Interviewer: The target is the transcriptional regulator MraZ from Actinomycetota.

Target sequence: MSFLGEFEHSLDEKGRVILPADFRPPLAAGAVLGVQTDGCLAVWTKEEFDRVSATVKEQARDSATKIKAARVFFANAKEFTPDAQGRVAIPQKLREFAQLDRELVIVGVDDRVEIWDRARWRDQVEREGAEALASGELVGFGL

Starting minibinder: SDDETLLALLLMNLGATLEKIEQVAERNRGTGNPAAERFIRRLEEQAREARRRIRRVRRRIAAAQ

All structures and binding effects here are computed predictions, not laboratory measurements.

What does the first trial, Thr31→Ser/Arg42→Ser on the binder, do?

Designer: It is predicted to improve binding and becomes the running best. Loop position 31 makes no steady contact either way. In helix 2, Arg42 packs against target Arg127, whereas serine only grazes it, and binder Phe39 now meets that arginine. Removing a positive charge beside another may help, though neither substitution is tested alone.

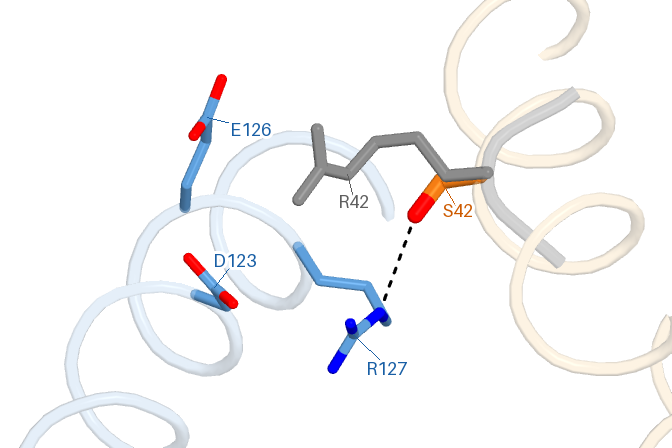
Arg42→Ser near target Asp123, Glu126 and Arg127, with the old side chain gray, the new one orange and target residues blue. Here and below, any dashes link polar atoms that lie close in one sampled model; the discussion ignores those that don't recur across predictions.

Interviewer: What about Ala16→His, in helix 1?

Designer: That is computed to be unfavorable, so alanine stays. Both residues rest against target Thr37, and histidine adds a hydrogen bond to it. The contacts don't explain the loss, though the ring may be too bulky here.

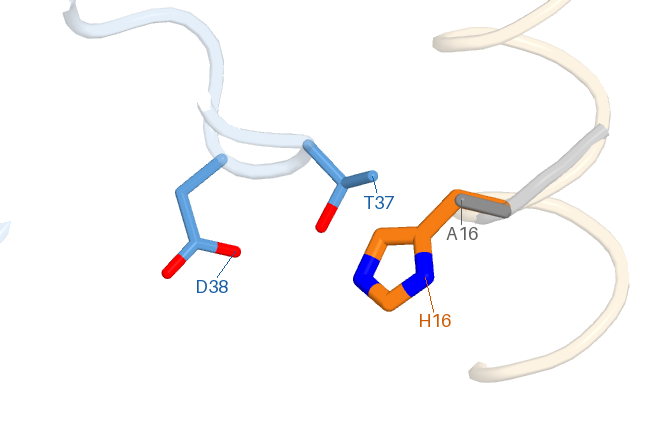
Ala16→His beside target Thr37 and Asp38.

Interviewer: And Thr5→Ser?

Designer: Predicted binding improves, making this the running best. Serine keeps threonine's packing against target Lys93, and binder Asp2 now joins in. Dropping a methyl group may let the start of helix 1 settle closer to the lysine.

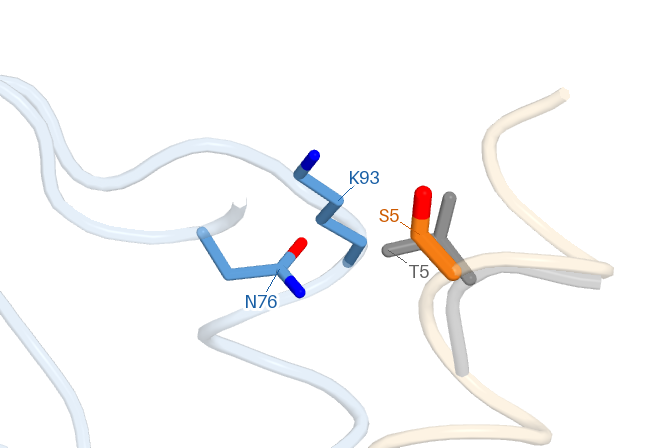
Thr5→Ser with target Asn76 and Lys93.

Interviewer: How does Gln46→Arg fare?

Designer: Computed binding is about the same, so it isn't adopted. The helix 2 glutamine packs against target Arg127. Arginine puts a like charge nearby instead, apparently at little cost.

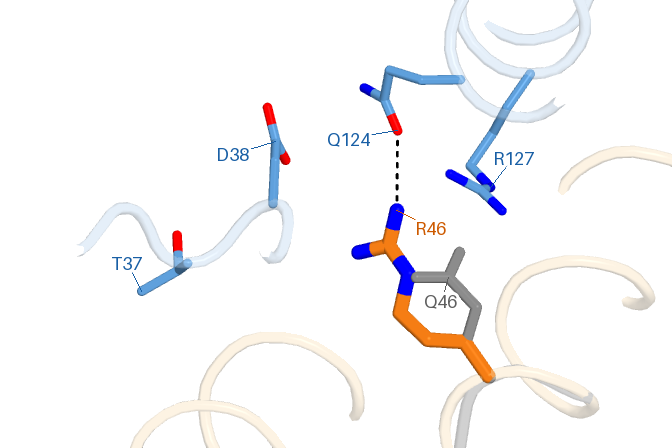
Gln46→Arg among target Thr37, Asp38, Gln124 and Arg127.

Interviewer: What comes of Leu10→Val/Arg53→Tyr?

Designer: The pair is predicted to impair binding severely and is discarded. No reliable placement of the binder emerges. In the running best, Leu10 only brushes target Phe97, while Arg53 hydrogen-bonds to the backbone of target Glu96 and Phe97 and lies against Gln99. Tyrosine cannot reproduce arginine's spread of hydrogen-bond donors, but valine also suits helices less well than leucine, so either could contribute.

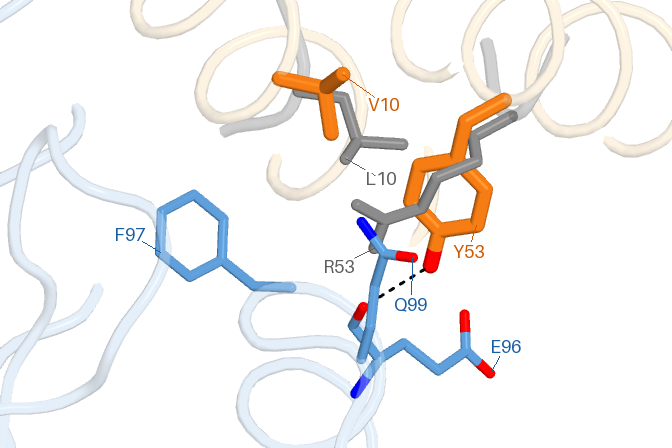
Arg53→Tyr and Leu10→Val with target Glu96, Phe97 and Gln99.

Interviewer: And Leu6→Gln/Asn13→Gln, both in helix 1?

Designer: This is computed to be strongly unfavorable and is dropped, with no trustworthy model of the complex. Beforehand, Leu6 packs against target Glu96 and Phe97, and Asn13 against Thr37 and Phe97. Both flank the same aromatic ring, and this trial cannot separate their effects.

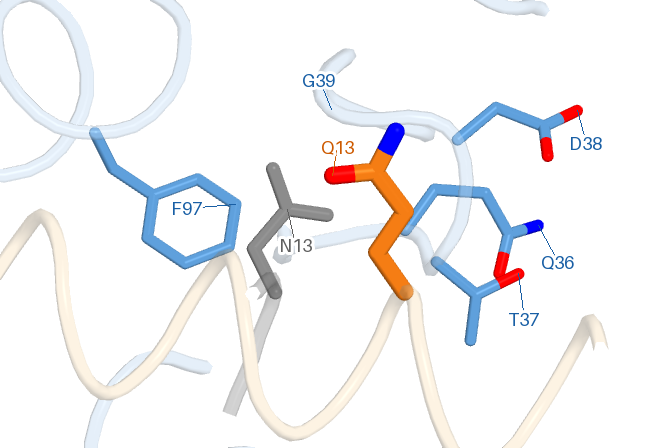
Asn13→Gln near target Gln36, Thr37, Asp38, Gly39 and Phe97.

Interviewer: What happens with Gln46→Arg/Glu49→Asp?

Designer: Predicted binding hardly moves, and the running best stands. Arg46, still near target Arg127, now hydrogen-bonds to the backbone of target Thr37 and Asp38. The shorter Asp49 loses glutamate's hydrogen bond to target Gln99 and salt bridge with Arg120. The gains and losses may cancel.

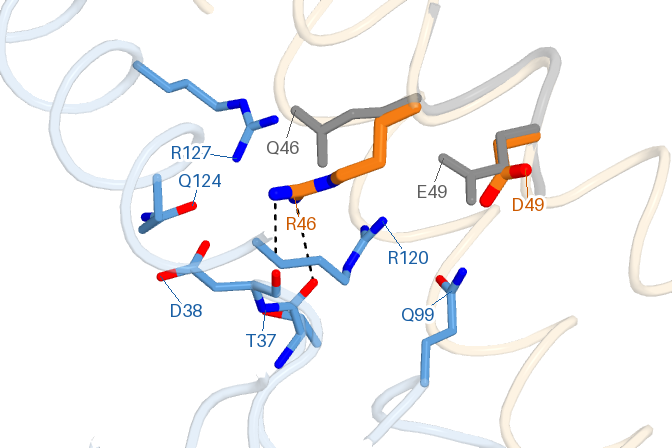
Gln46→Arg and Glu49→Asp with target Thr37, Asp38, Gln99, Arg120 and Arg127.

Interviewer: How about Ala35→Leu, in helix 2?

Designer: It is computed to be neutral and isn't kept. Either side chain touches target Leu133, so the extra hydrophobic bulk finds no new partner.

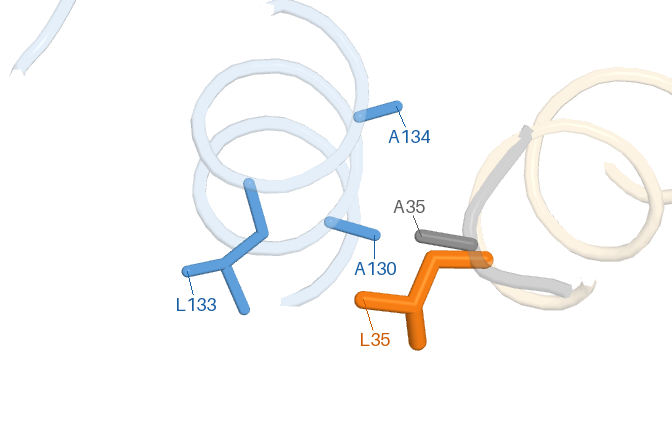
Ala35→Leu beside target Ala130, Leu133 and Ala134.

Interviewer: And its neighbor, Ala36→Val?

Designer: With no real change in predicted binding, alanine stays. Valine meets target Ala134 just as alanine does. Elsewhere, binder Met12 picks up target Phe73 and binder Glu19 pairs with target Lys66, without a net benefit.

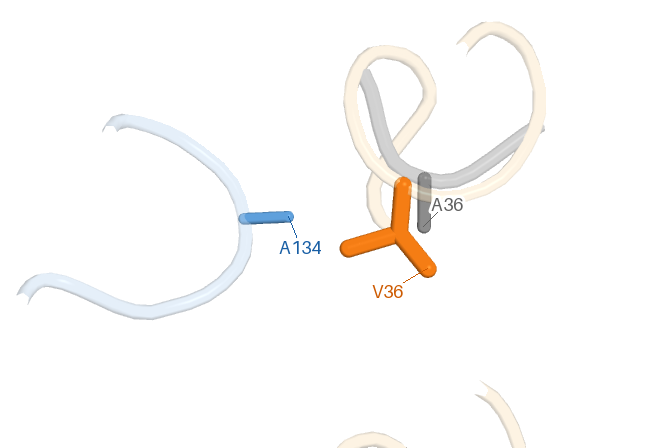
Ala36→Val next to target Ala134.

Interviewer: What does Ala8→Leu do?

Designer: It is predicted to impair binding and is set aside. Leucine sits against target Val72, as alanine does, but binder Asp2 loses touch with target Lys93. The larger side chain may nudge this end of helix 1 away.

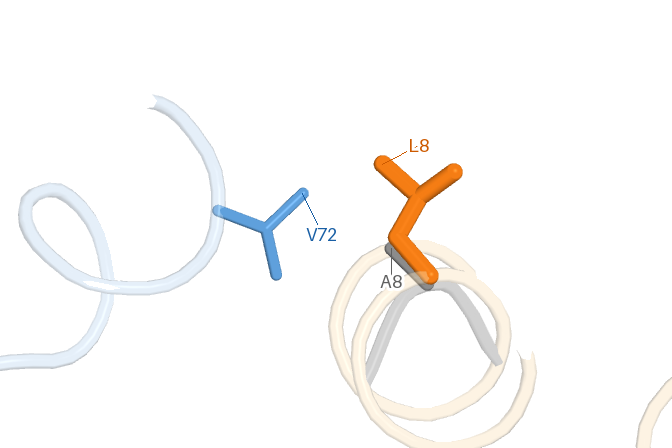
Ala8→Leu against target Val72.

Interviewer: And Val24→Ser/Ser42→Lys?

Designer: Together they are computed to be highly unfavorable, yielding no dependable bound arrangement, and neither is kept. In the running best, Val24 in helix 1 scarcely reaches target Ala134, and Ser42 rests on target Arg127. Lysine could repel that arginine, yet the starting design binds in the model with Arg42. Losing valine might instead loosen the binder's own fold, so the cause stays open.

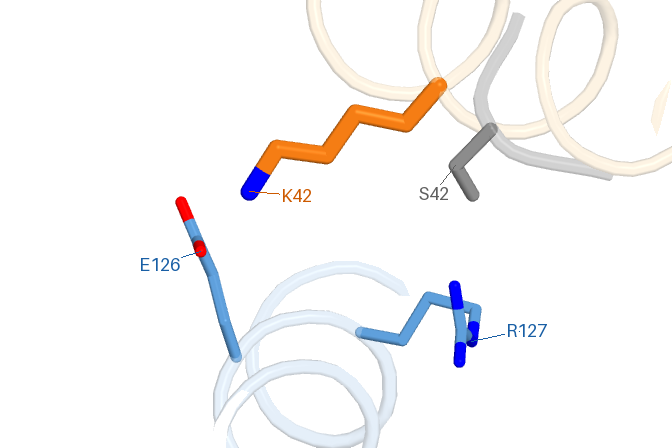
Ser42→Lys, overlaid on the earlier design's pose, with target Glu126 and Arg127.

Interviewer: What about Asn13→Gln alone?

Designer: This is predicted to improve binding and becomes the running best. Asparagine simply packs against target Thr37 and Phe97. Glutamine, one carbon longer, keeps Phe97 and reaches the Thr37 backbone with a hydrogen bond. That points to Leu6→Gln as the problem in the earlier pair, probably because it puts a polar amide where leucine covers the aromatic ring.

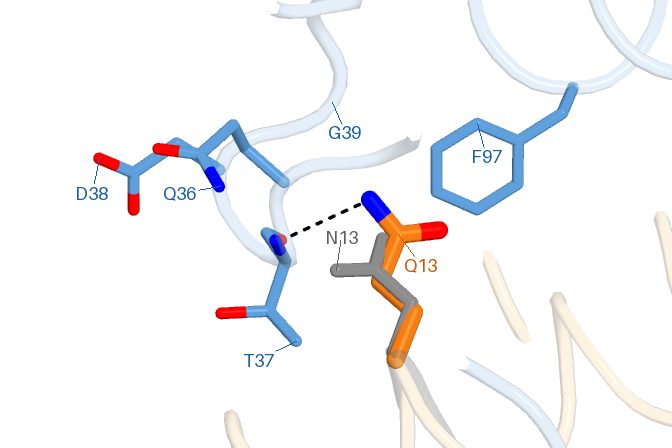
Asn13→Gln near target Gln36, Thr37, Asp38, Gly39 and Phe97.

Interviewer: How does Ala35→Gln turn out?

Designer: Computed binding is essentially unchanged, so it isn't carried forward. The contact shifts from target Ala134 to Leu133. Since leucine is also neutral, this position seems tolerant.

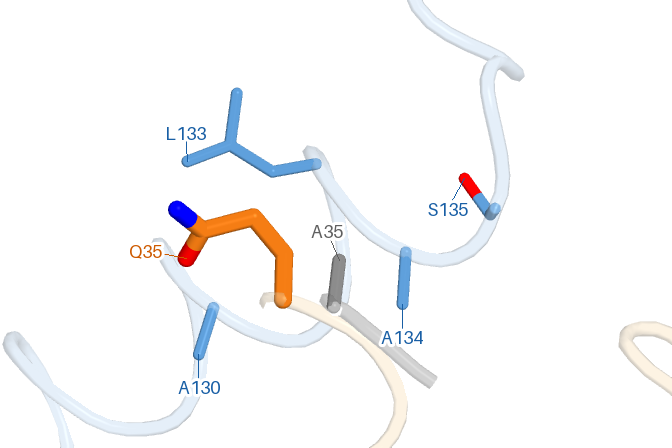
Ala35→Gln with target Ala130, Leu133, Ala134 and Ser135.

Interviewer: And Gln13→Arg/Ala35→Thr?

Designer: The combination is computed to be unfavorable, and the running best holds. Arg13 keeps glutamine's partners and adds target Gly39 and a hydrogen bond to the Asp38 backbone. Thr35 touches target Leu133 as well as Ala134, and binder Phe39 gains target Ala130. These extra contacts don't explain the decline. Burying arginine's charge could be costly, as could placing a branched threonine in a helix.

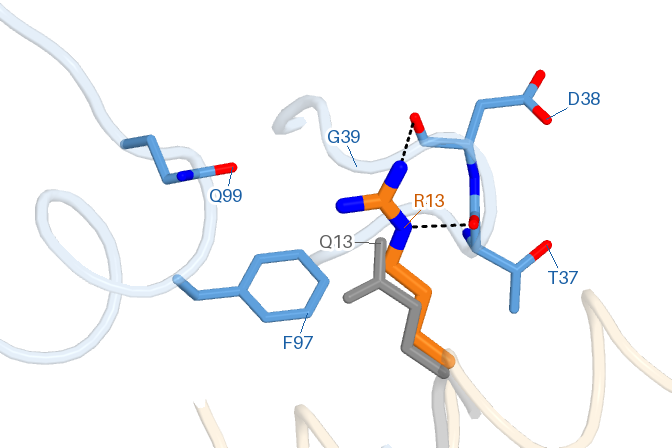
Gln13→Arg among target Thr37, Asp38, Gly39, Phe97 and Gln99.

Interviewer: What is the effect of Arg27→Ser/Phe39→Lys?

Designer: It is predicted to improve binding and takes over as the running best. Ser27, in helix 1, gives up arginine's salt bridge with target Glu137. Lys39 forms one with target Glu131, which phenylalanine only leans on, and binder Met12 gains target Phe73. Lysine plausibly suits that acidic neighbor better, but the credit belongs to the pair.

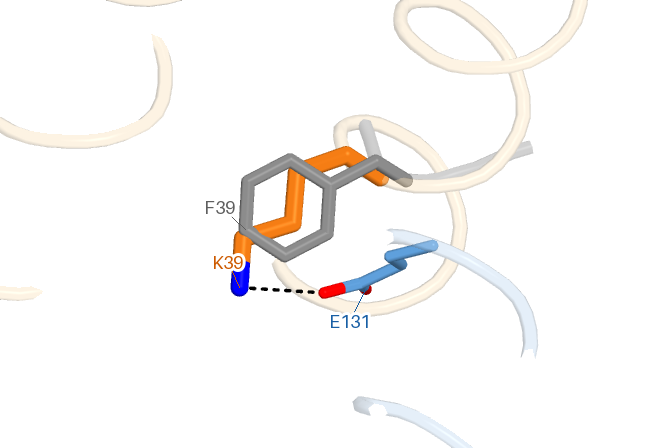
Phe39→Lys beside target Glu131.

Interviewer: And Ala16→Gln/Arg53→Tyr?

Designer: Predicted binding is greatly impaired, so both are rejected. Gln16 keeps alanine's contact with target Thr37. Tyr53 still meets target Gln99 and the Glu96 backbone, but loses arginine's hydrogen bond to the Phe97 backbone, and binder Glu49 loses its bond to Gln99. Both trials containing Tyr53 fare badly, which suggests arginine supports this network. It is never replaced alone, however, and enlarging position 16 is also unfavorable with histidine.

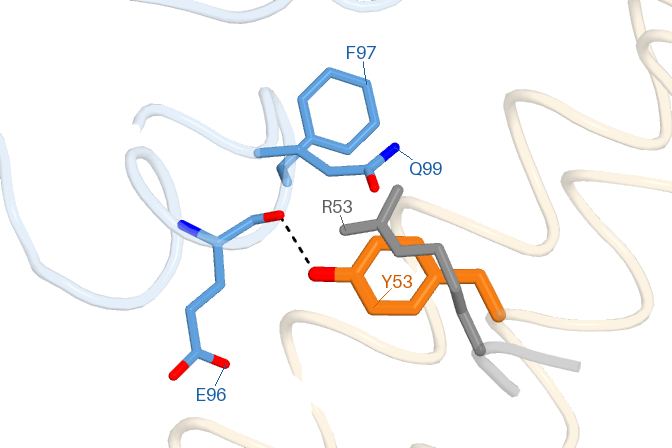
Arg53→Tyr with target Glu96, Phe97 and Gln99.

Interviewer: Which design comes out best overall?

Designer: The one carrying Thr5→Ser/Asn13→Gln/Arg27→Ser/Thr31→Ser/Phe39→Lys/Arg42→Ser. It is predicted to bind far better than the start, with a confidently modelled interface.

Final sequence: SDDESLLALLLMQLGATLEKIEQVAESNRGSGNPAAERKIRSLEEQAREARRRIRRVRRRIAAAQ

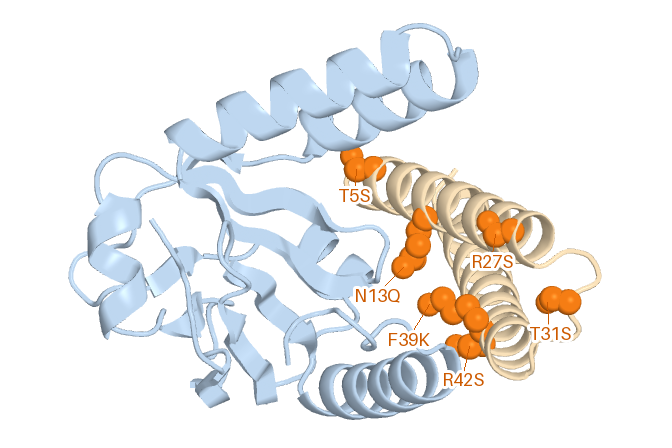
The whole final complex, with the target pale blue, the binder pale orange and side chains that differ from the start as orange spheres.

Interviewer: What does this target want from a binder?

Designer: The predictions favor a hydrophobic face on helix 1, with binder Leu6, Leu9 and Met12 covering a target patch that includes Val35, Ala69, Val72, Phe73 and Phe97. Around it, they favor small residues at binder positions 5, 8 and 16, and glutamine at 13 to reach the target's Thr37 backbone.

On helix 2, the favored design is polar. Binder Lys39 pairs with target Glu131, Ser42 hydrogen-bonds to target Arg127, and Arg53 holds the backbone of target Glu96 and Phe97. Salt bridges also join binder Glu19, Glu49 and Arg60 to target Lys66, Arg120 and Glu96, respectively. Binder positions 35, 36 and 46 seem more forgiving.

The predictions argue against bulk at 8 or 16 and a polar residue at 6. Less certainly, since these come only in pairs, they disfavor tyrosine at 53, arginine at 13, and serine at 24 combined with lysine at 42.